Interviewer: Which surface of the target does this nanobody cover?

Designer: A patch of strands and neighbouring loops on the small ribosomal subunit protein uS17, from the Patescibacteria group. The structures and changes in binding described here are all predicted, not measured.

Interviewer: The target sequence is: MTTTNSSKRTDVRRSLIGTVTSNAMAKTIVVRVERMVQHPKYGKTYMVSKKYKAHDAEGKARLGDVVEIQETRPLSADKRWRYIKTITENK

The starting nanobody is: QVQLQESGGGSVQAGGSLKLSCAASGRTSSIEAMGWFRQAPGQDREFVATIQSDGSTNYADSVKGRFTISRDNAKNTGYLQMNSLKPEDTAVYYCAAEVLYRSLRNPYALYWGQGTQVTVSS

Backbone model:
């Protein structure tokens, strides 16, 4: 079966970019995703942060790296993301 | 990727002024916003000021009227002019840049500098 490019919209997976805060678990990383958010009424700005567990099958992500993770079918109760690539290596 | 380097921190007496700089390097054309946050010992990092790519600014209430954020797009540098400094402004000041990666579905990355110490003596 061939899925055409015009029909891929229903299978588009979300990507997130964040910093690896843990790689202690086997083939699993924790990625902190941060965004600056403005309060719409009073203009106050604050940082919103959320952590995601992602599968890193090849163990490529290092602590402190800025990485791309992508939505995938659930691999466990808490793991719905997978490592795609490192954007910025930790120095 | 984007690297940020702060400068301009130091010690100053209450009522004094300092100007912080944040030089951005790397893929700087993708920076949507630049901002400053600060962190005093034992506290969470708190918002100070932001400036958007369209020039819109936003300030924390505690610094409004005393601090001015600006950016020089030709130099890829953000600035924070801090006037009428108070001892409670003492903190490590961090530059932040929010980068949009257009090749990814709606993803943002927030990059931080290493921080610069500002100390205000009474």
């Amino acid at each position: 079966m061939t899925t055409t490019n015009s029909s891929k919209r229903t299978d588009v997976r979300r990507s997130l970019i964040g910093t690896v805060t843990s790689n202690a678990m086997a083939k699993t990383i924790v990625v902190r995703v941060e965004r600056m958010v403005q309060h719409p009424k009073y203009g106050k700005t604050y940082m919103v942060s959320k952590k995601y567990k992602a599968h890193d099958a090849e163990g490529k992500a290092r602590l402190g790296d800025v990485v791309e993770i992508q939505e995938t079918r659930p691999l466990s109760a808490d793991k719905r993301w997978r490592y795609i690539k490192t954007i910025t290596e930790n120095k | 990727q984007v690297q940020l380097q702060e400068s301009g921190g130091g010690s100053v007496q209450a009522g004094g002024s300092l100007k912080l700089s944040c030089a951005a390097s790397g893929r700087t054309s993708s920076i949507e916003a630049m901002g400053w946050f600060r962190q005093a010992p034992g506290q969470d990092r708190e918002f100070v000021a932001t400036i958007q790519s369209d020039g819109s600014t936003n300030y924390a209430d505690s610094v409004k009227g005393r601090f001015t954020i600006s950016r020089d797009n030709a130099k890829n540098t953000g600035y924070l002019q801090m006037n009428s400094l108070k001892p409670e402004d003492t903190a490590v000041y961090y530059c932040a840049a929010e980068v949009l990666y257009r090749s990814l579905r709606n993803p943002y990355a927030l990059y931080w500098g290493q921080g610069t110490q500002v100390t205000v003596s009474s």

Numbering runs sequentially along each chain, with no antibody scheme. Each step alters the best design so far, the template. If the binder carried P107L, in CDR3, would it bind more strongly?

Designer: Yes, predicted binding gets far stronger, and this becomes the template. The starting design has no reliable placement, whereas the leucine settles against the target's S15 and I17. Its greasy side chain probably suits I17, though freeing the backbone from proline may also help.

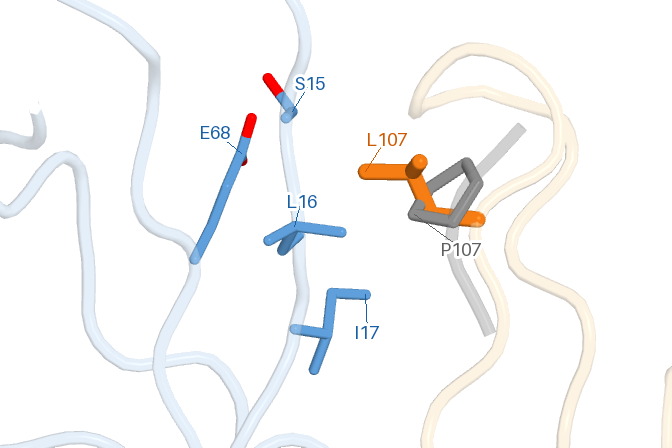
P107L beside target S15, L16, I17 and E68, with the old side chain gray, the new one orange and target residues blue. The close-ups each come from a single predicted structure, whose polar contacts are dashed; the text goes by what most predictions agree on, which may be fewer bonds.

Interviewer: Does Y101I, also in CDR3, strengthen or weaken the complex?

Designer: It weakens the modelled complex. Both side chains lie against target I17 and I87, but the ring may cover them better. Binder E98 loses target R35, while binder R102 gains a salt bridge to target E68 but approaches the like charge of K85.

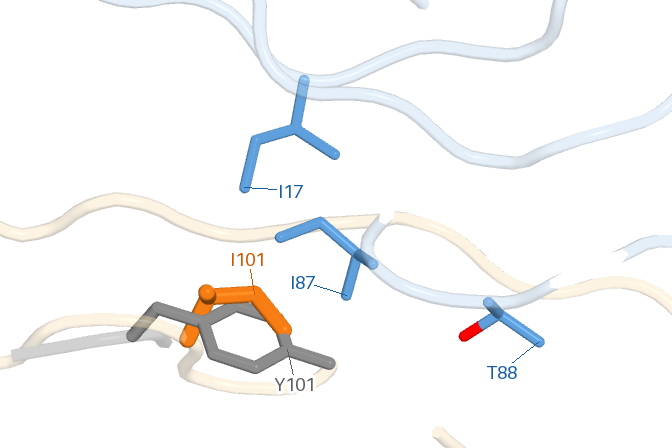
Y101I with target I17, I87 and T88.

Interviewer: If L110V in CDR3 were the only change, would binding stay the same?

Designer: No, it is predicted to increase, and the substitution is kept. Leucine touches target E34, M36 and M47; valine retains E34 and M47. Binder F37 also leaves M36, so the gain may reflect an easier fit for the shorter side chain.

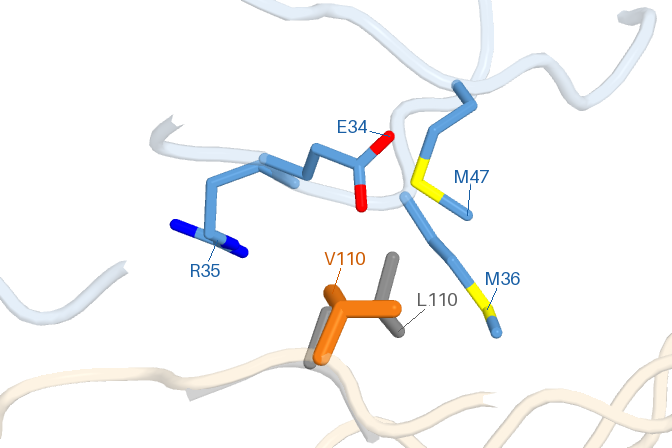
L110V with target E34, R35, M36 and M47.

Interviewer: Would T50N, in CDR2, tighten binding?

Designer: No, it is expected to weaken instead. Threonine rests on target T45, while asparagine only grazes T45 and M36, and binder N58 loses its hydrogen bond to the target's G43 backbone. The more polar amide seems a poor replacement for threonine's compact branch.

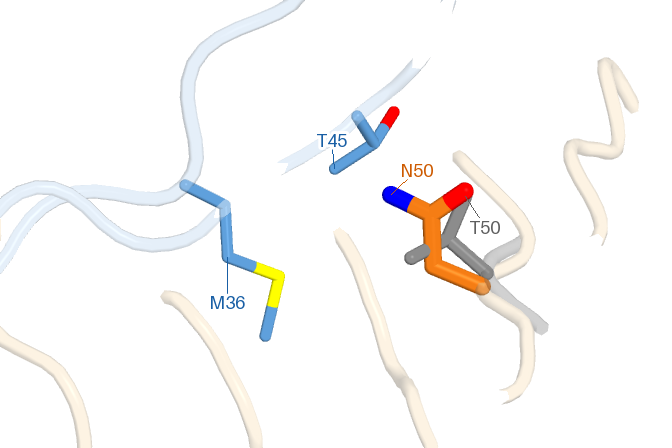
T50N with target M36 and T45.

Interviewer: Does A97W, at the base of CDR3, help or hurt?

Designer: It hurts predicted binding badly. Alanine just brushes target M36, and with tryptophan the binder has no dependable pose. There is probably no room for so large a ring.

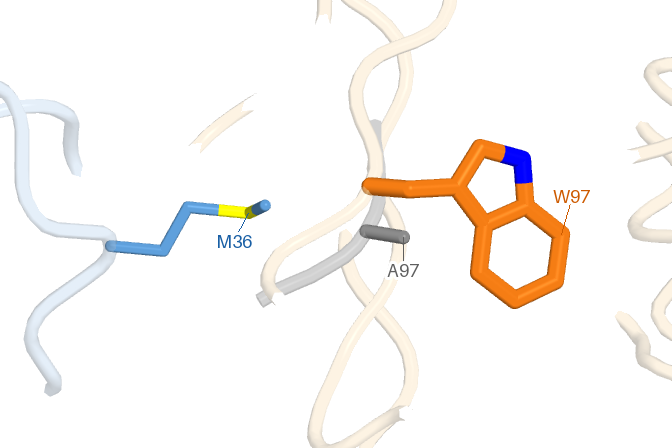
A97W with target M36.

Interviewer: Would binding be unchanged with the CDR3 pair R105Y/Y108W?

Designer: No, computed binding falls steeply. In the template, R105 hydrogen-bonds to target S15 and Y108 leans on target R35. The variant finds no convincing placement, and this step cannot divide the blame between the substitutions.

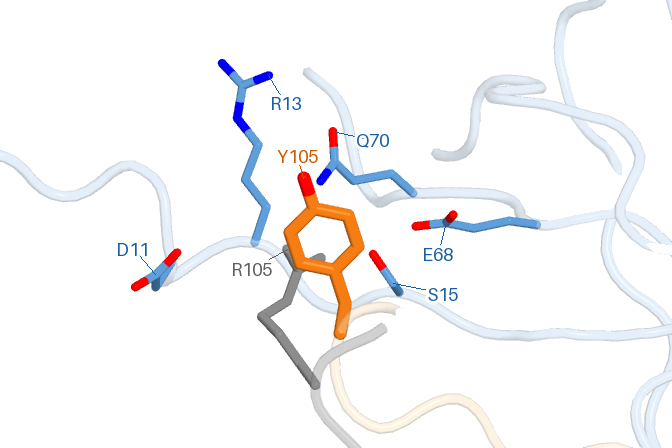
R105Y, overlaid on the template's pose, with target D11, R13, S15, E68 and Q70.

Interviewer: Would A96L, where CDR3 begins, make binding stronger?

Designer: No, the prediction is weaker. Leucine turns alanine's glancing contact with target M36 into a full one, and binder F37 and T50 join it there. But the binder's T50, N58 and E98 lose contacts with target T45, G43 and R35 respectively, which apparently costs more.

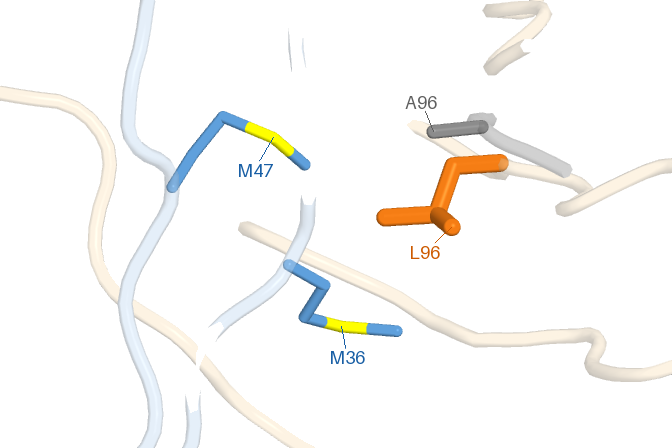
A96L with target M36 and M47.

Interviewer: Does V110A strengthen the complex or weaken it?

Designer: It greatly weakens it in the prediction. Valine sits against target E34 and M47, and with alanine no clear pose emerges. Since valine also beats leucine, this spot seems to need an intermediate size.

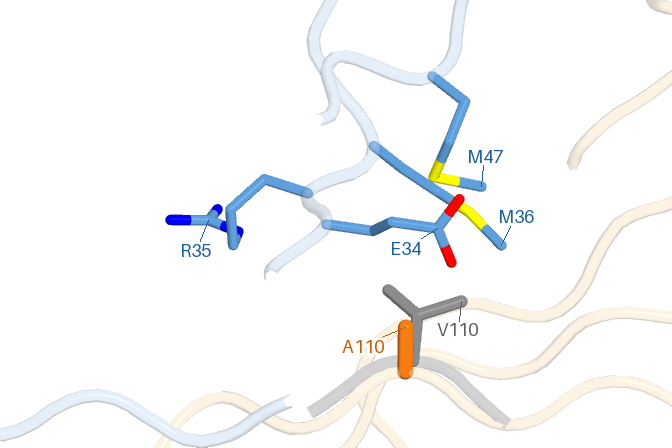
V110A, overlaid on the template's pose, with target E34, R35, M36 and M47.

Interviewer: With only S53W changed, in CDR2, would binding hold steady?

Designer: No, predicted binding drops sharply. Neither serine nor tryptophan keeps in touch with the target, so the contacts don't explain the loss.

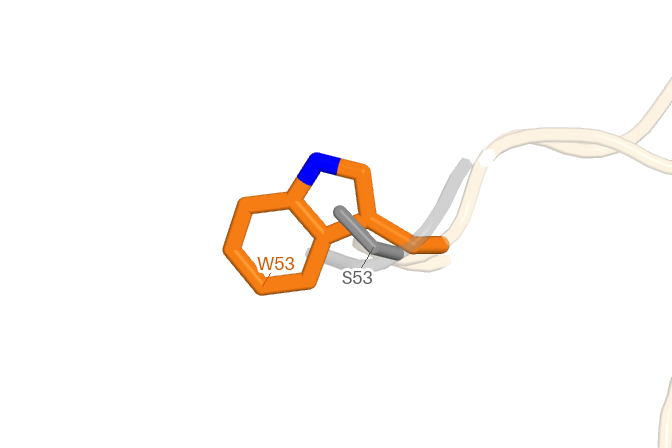
S53W, with no target residue near enough to be drawn.

Interviewer: If the binder carried Y108L, would it hold on more tightly?

Designer: No, it is modelled as far weaker. Leucine still meets target R35 and adds a backbone hydrogen bond with S15, but the pose shifts. Despite new contacts elsewhere, binder Y101 leaves target I17 and I87, and binder E98 leaves R35. Losing the ring's hold on that hydrophobic patch is a plausible cause.

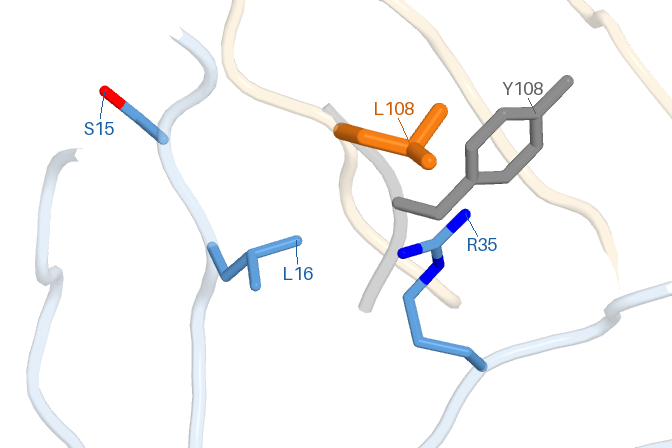
Y108L with target S15, L16 and R35.

Interviewer: Does S53R/N58D, in CDR2, strengthen or weaken binding?

Designer: Neither, by the prediction, so the template stays. Position 53 still has no lasting contact. Binder N58 hydrogen-bonds to target T45 and the G43 backbone, whereas aspartate concentrates on T45, bonding to its backbone too. That looks like an even trade.

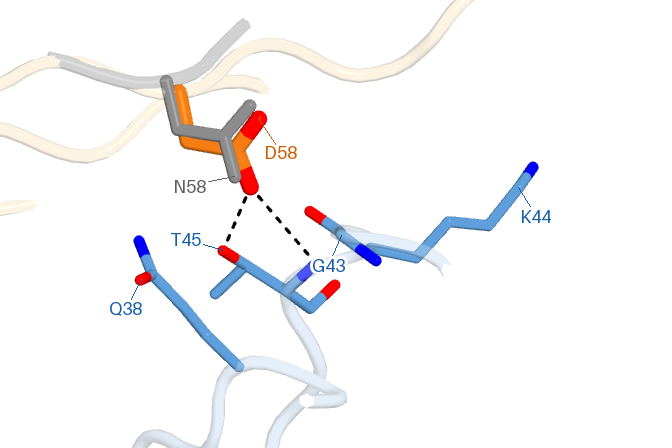
N58D with target Q38, G43, K44 and T45.

Interviewer: Would R105G/L107Q leave binding as it is?

Designer: No, it is expected to decrease. Glycine gives up arginine's hydrogen bond to target S15. Glutamine keeps leucine's contacts with target S15 and I17 and bonds to the S15 backbone, while binder L104 reaches I17. A polar amide may suit I17 less well, though neither substitution is isolated here.

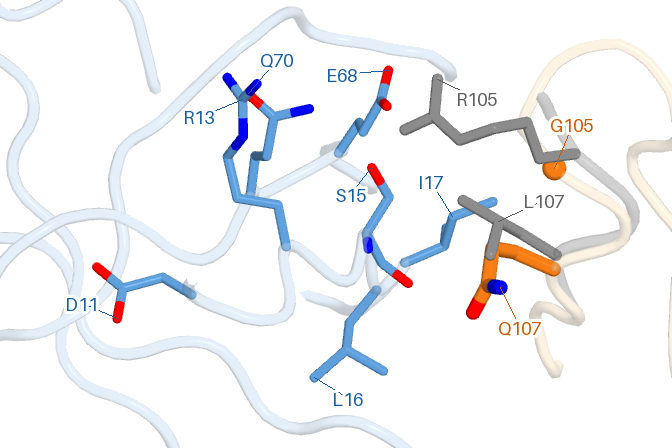
R105G/L107Q with target residues including R13, S15, I17 and E68.

Interviewer: Would T50Y improve binding?

Designer: No, computed binding is much weaker. Tyrosine trades threonine's contact with target T45 for M36, while binder E98 loses M36 and binder V110 loses target M47. The ring may crowd its neighbours, and like asparagine, it fails to sit snugly on T45.

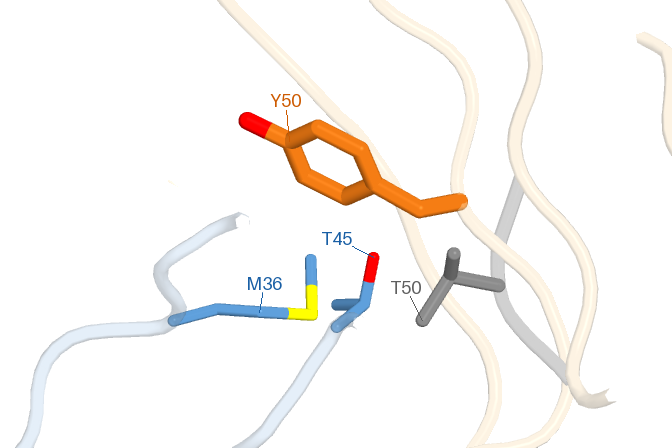
T50Y with target M36 and T45.

Interviewer: Which way does Y108D move the complex?

Designer: Toward far weaker predicted binding, with no trustworthy pose. Aspartate might seem a natural partner for target R35, on which the tyrosine rests, but opposite charge is evidently not enough.

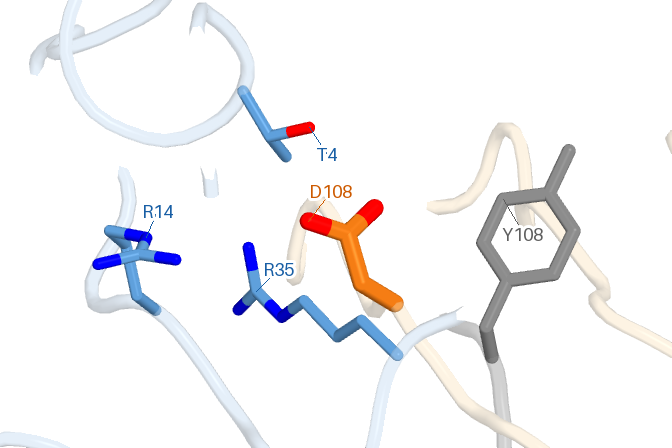
Y108D with target T4, R14 and R35.

Interviewer: If R105P were the only difference, would binding remain the same?

Designer: Yes, about the same in the prediction, and it is not carried forward. The hydrogen bond to target S15 goes, as does binder V110's contact with target M47. Binder W112 gains target E34, and binder R102 pairs with target E68 while nearing K85. The arginine at 105 appears dispensable.

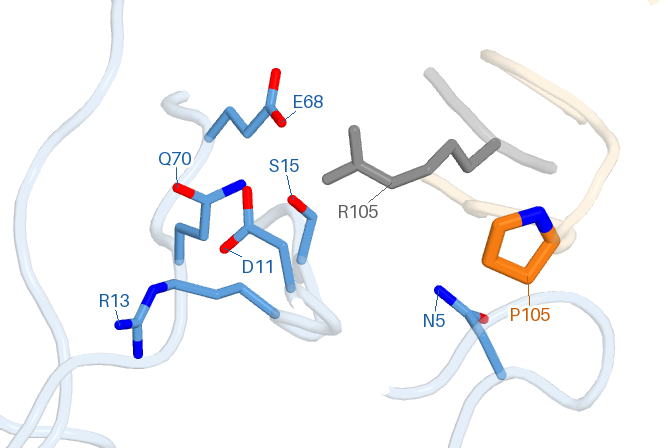
R105P with target residues including D11, R13, S15 and E68.

Interviewer: Would Y111V, at the end of CDR3, give stronger binding?

Designer: No, modelled binding is far weaker, and the placement becomes uncertain. Tyrosine lies against target V66 and T88 and hydrogen-bonds to T88. Valine has neither the reach nor the hydroxyl, which probably accounts for the loss.

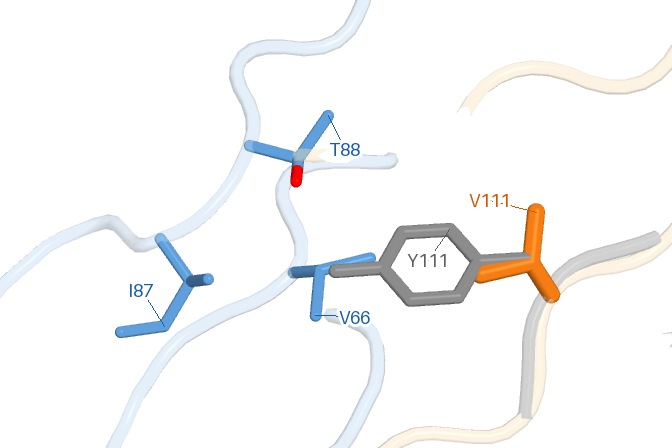
Y111V, overlaid on the template's pose, with target V66, I87 and T88.

Interviewer: Does L107S tighten or loosen the complex?

Designer: It is predicted to loosen it greatly. Serine still touches target I17 but swaps leucine's packing against S15 for a hydrogen bond to its backbone. Binder R105 gains contacts with target R13 and S15, while binder Y111 loses its packing against target T88. As with glutamine, a hydrogen bond seems not to replace hydrophobic bulk.

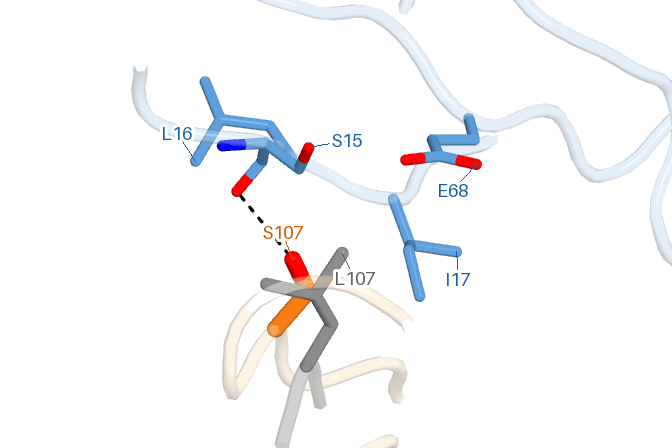
L107S with target S15, L16, I17 and E68.

Interviewer: Would binding stay level with R105G/Y108K?

Designer: No, predicted binding increases, and the pair enters the template. Glycine drops the hydrogen bond to target S15, and lysine only skims target I17 and R35, where tyrosine rests fully on R35. Binder N58 loses its bond to target G43, and binder E98 its contact with R35. These losses don't explain the gain, and neither substitution can take sole credit.

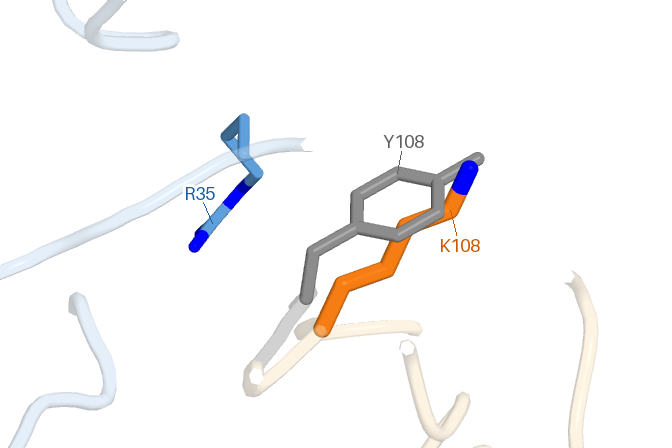
Y108K with target R35.

Interviewer: Which design is best overall?

Designer: The one carrying R105G/P107L/Y108K/L110V. It is predicted to bind far better than the start, with moderate confidence in its interface. Its sequence is: QVQLQESGGGSVQAGGSLKLSCAASGRTSSIEAMGWFRQAPGQDREFVATIQSDGSTNYADSVKGRFTISRDNAKNTGYLQMNSLKPEDTAVYYCAAEVLYRSLGNLKAVYWGQGTQVTVSS

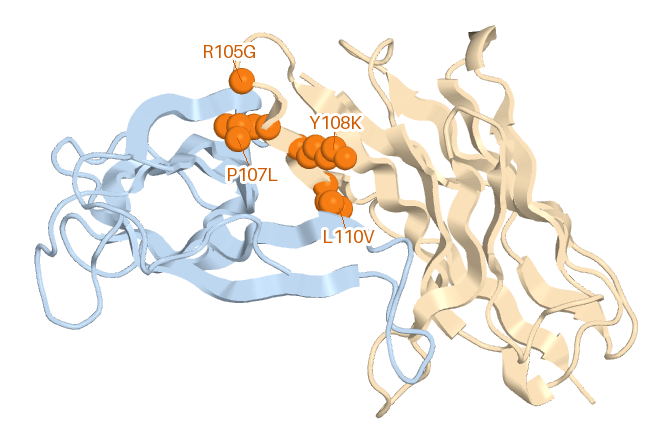
The whole final complex, target pale blue and binder pale orange, with side chains that differ from the start as orange spheres.

Interviewer: So what does this target want from a binder?

Designer: The predictions favor hydrophobic cover of its strands by CDR3. That means leucine at 107 against target S15 and I17, tyrosine at 101 over target I17 and I87, a mid-sized valine at 110 by target E34 and M47, and tyrosine at 111 reaching target V66 and T88.

Around these, the final model has binder E98 hydrogen-bonding to the target's M36 backbone, binder Q52 to target Q38 and binder W112 to target E34. The framework's F37 and F47 meet target M47 and Y46, and its D61 forms a salt bridge with target K44, though no step varies these positions.

Position 105 can do without arginine. Position 108 is harder to read, since lysine is favored alongside G105 while leucine and aspartate fare badly. The predictions argue against bulky replacements at 50, 96 and 97, asparagine at 50, tryptophan at 53, polar side chains at 107, and trimming 110 to alanine or 111 to valine.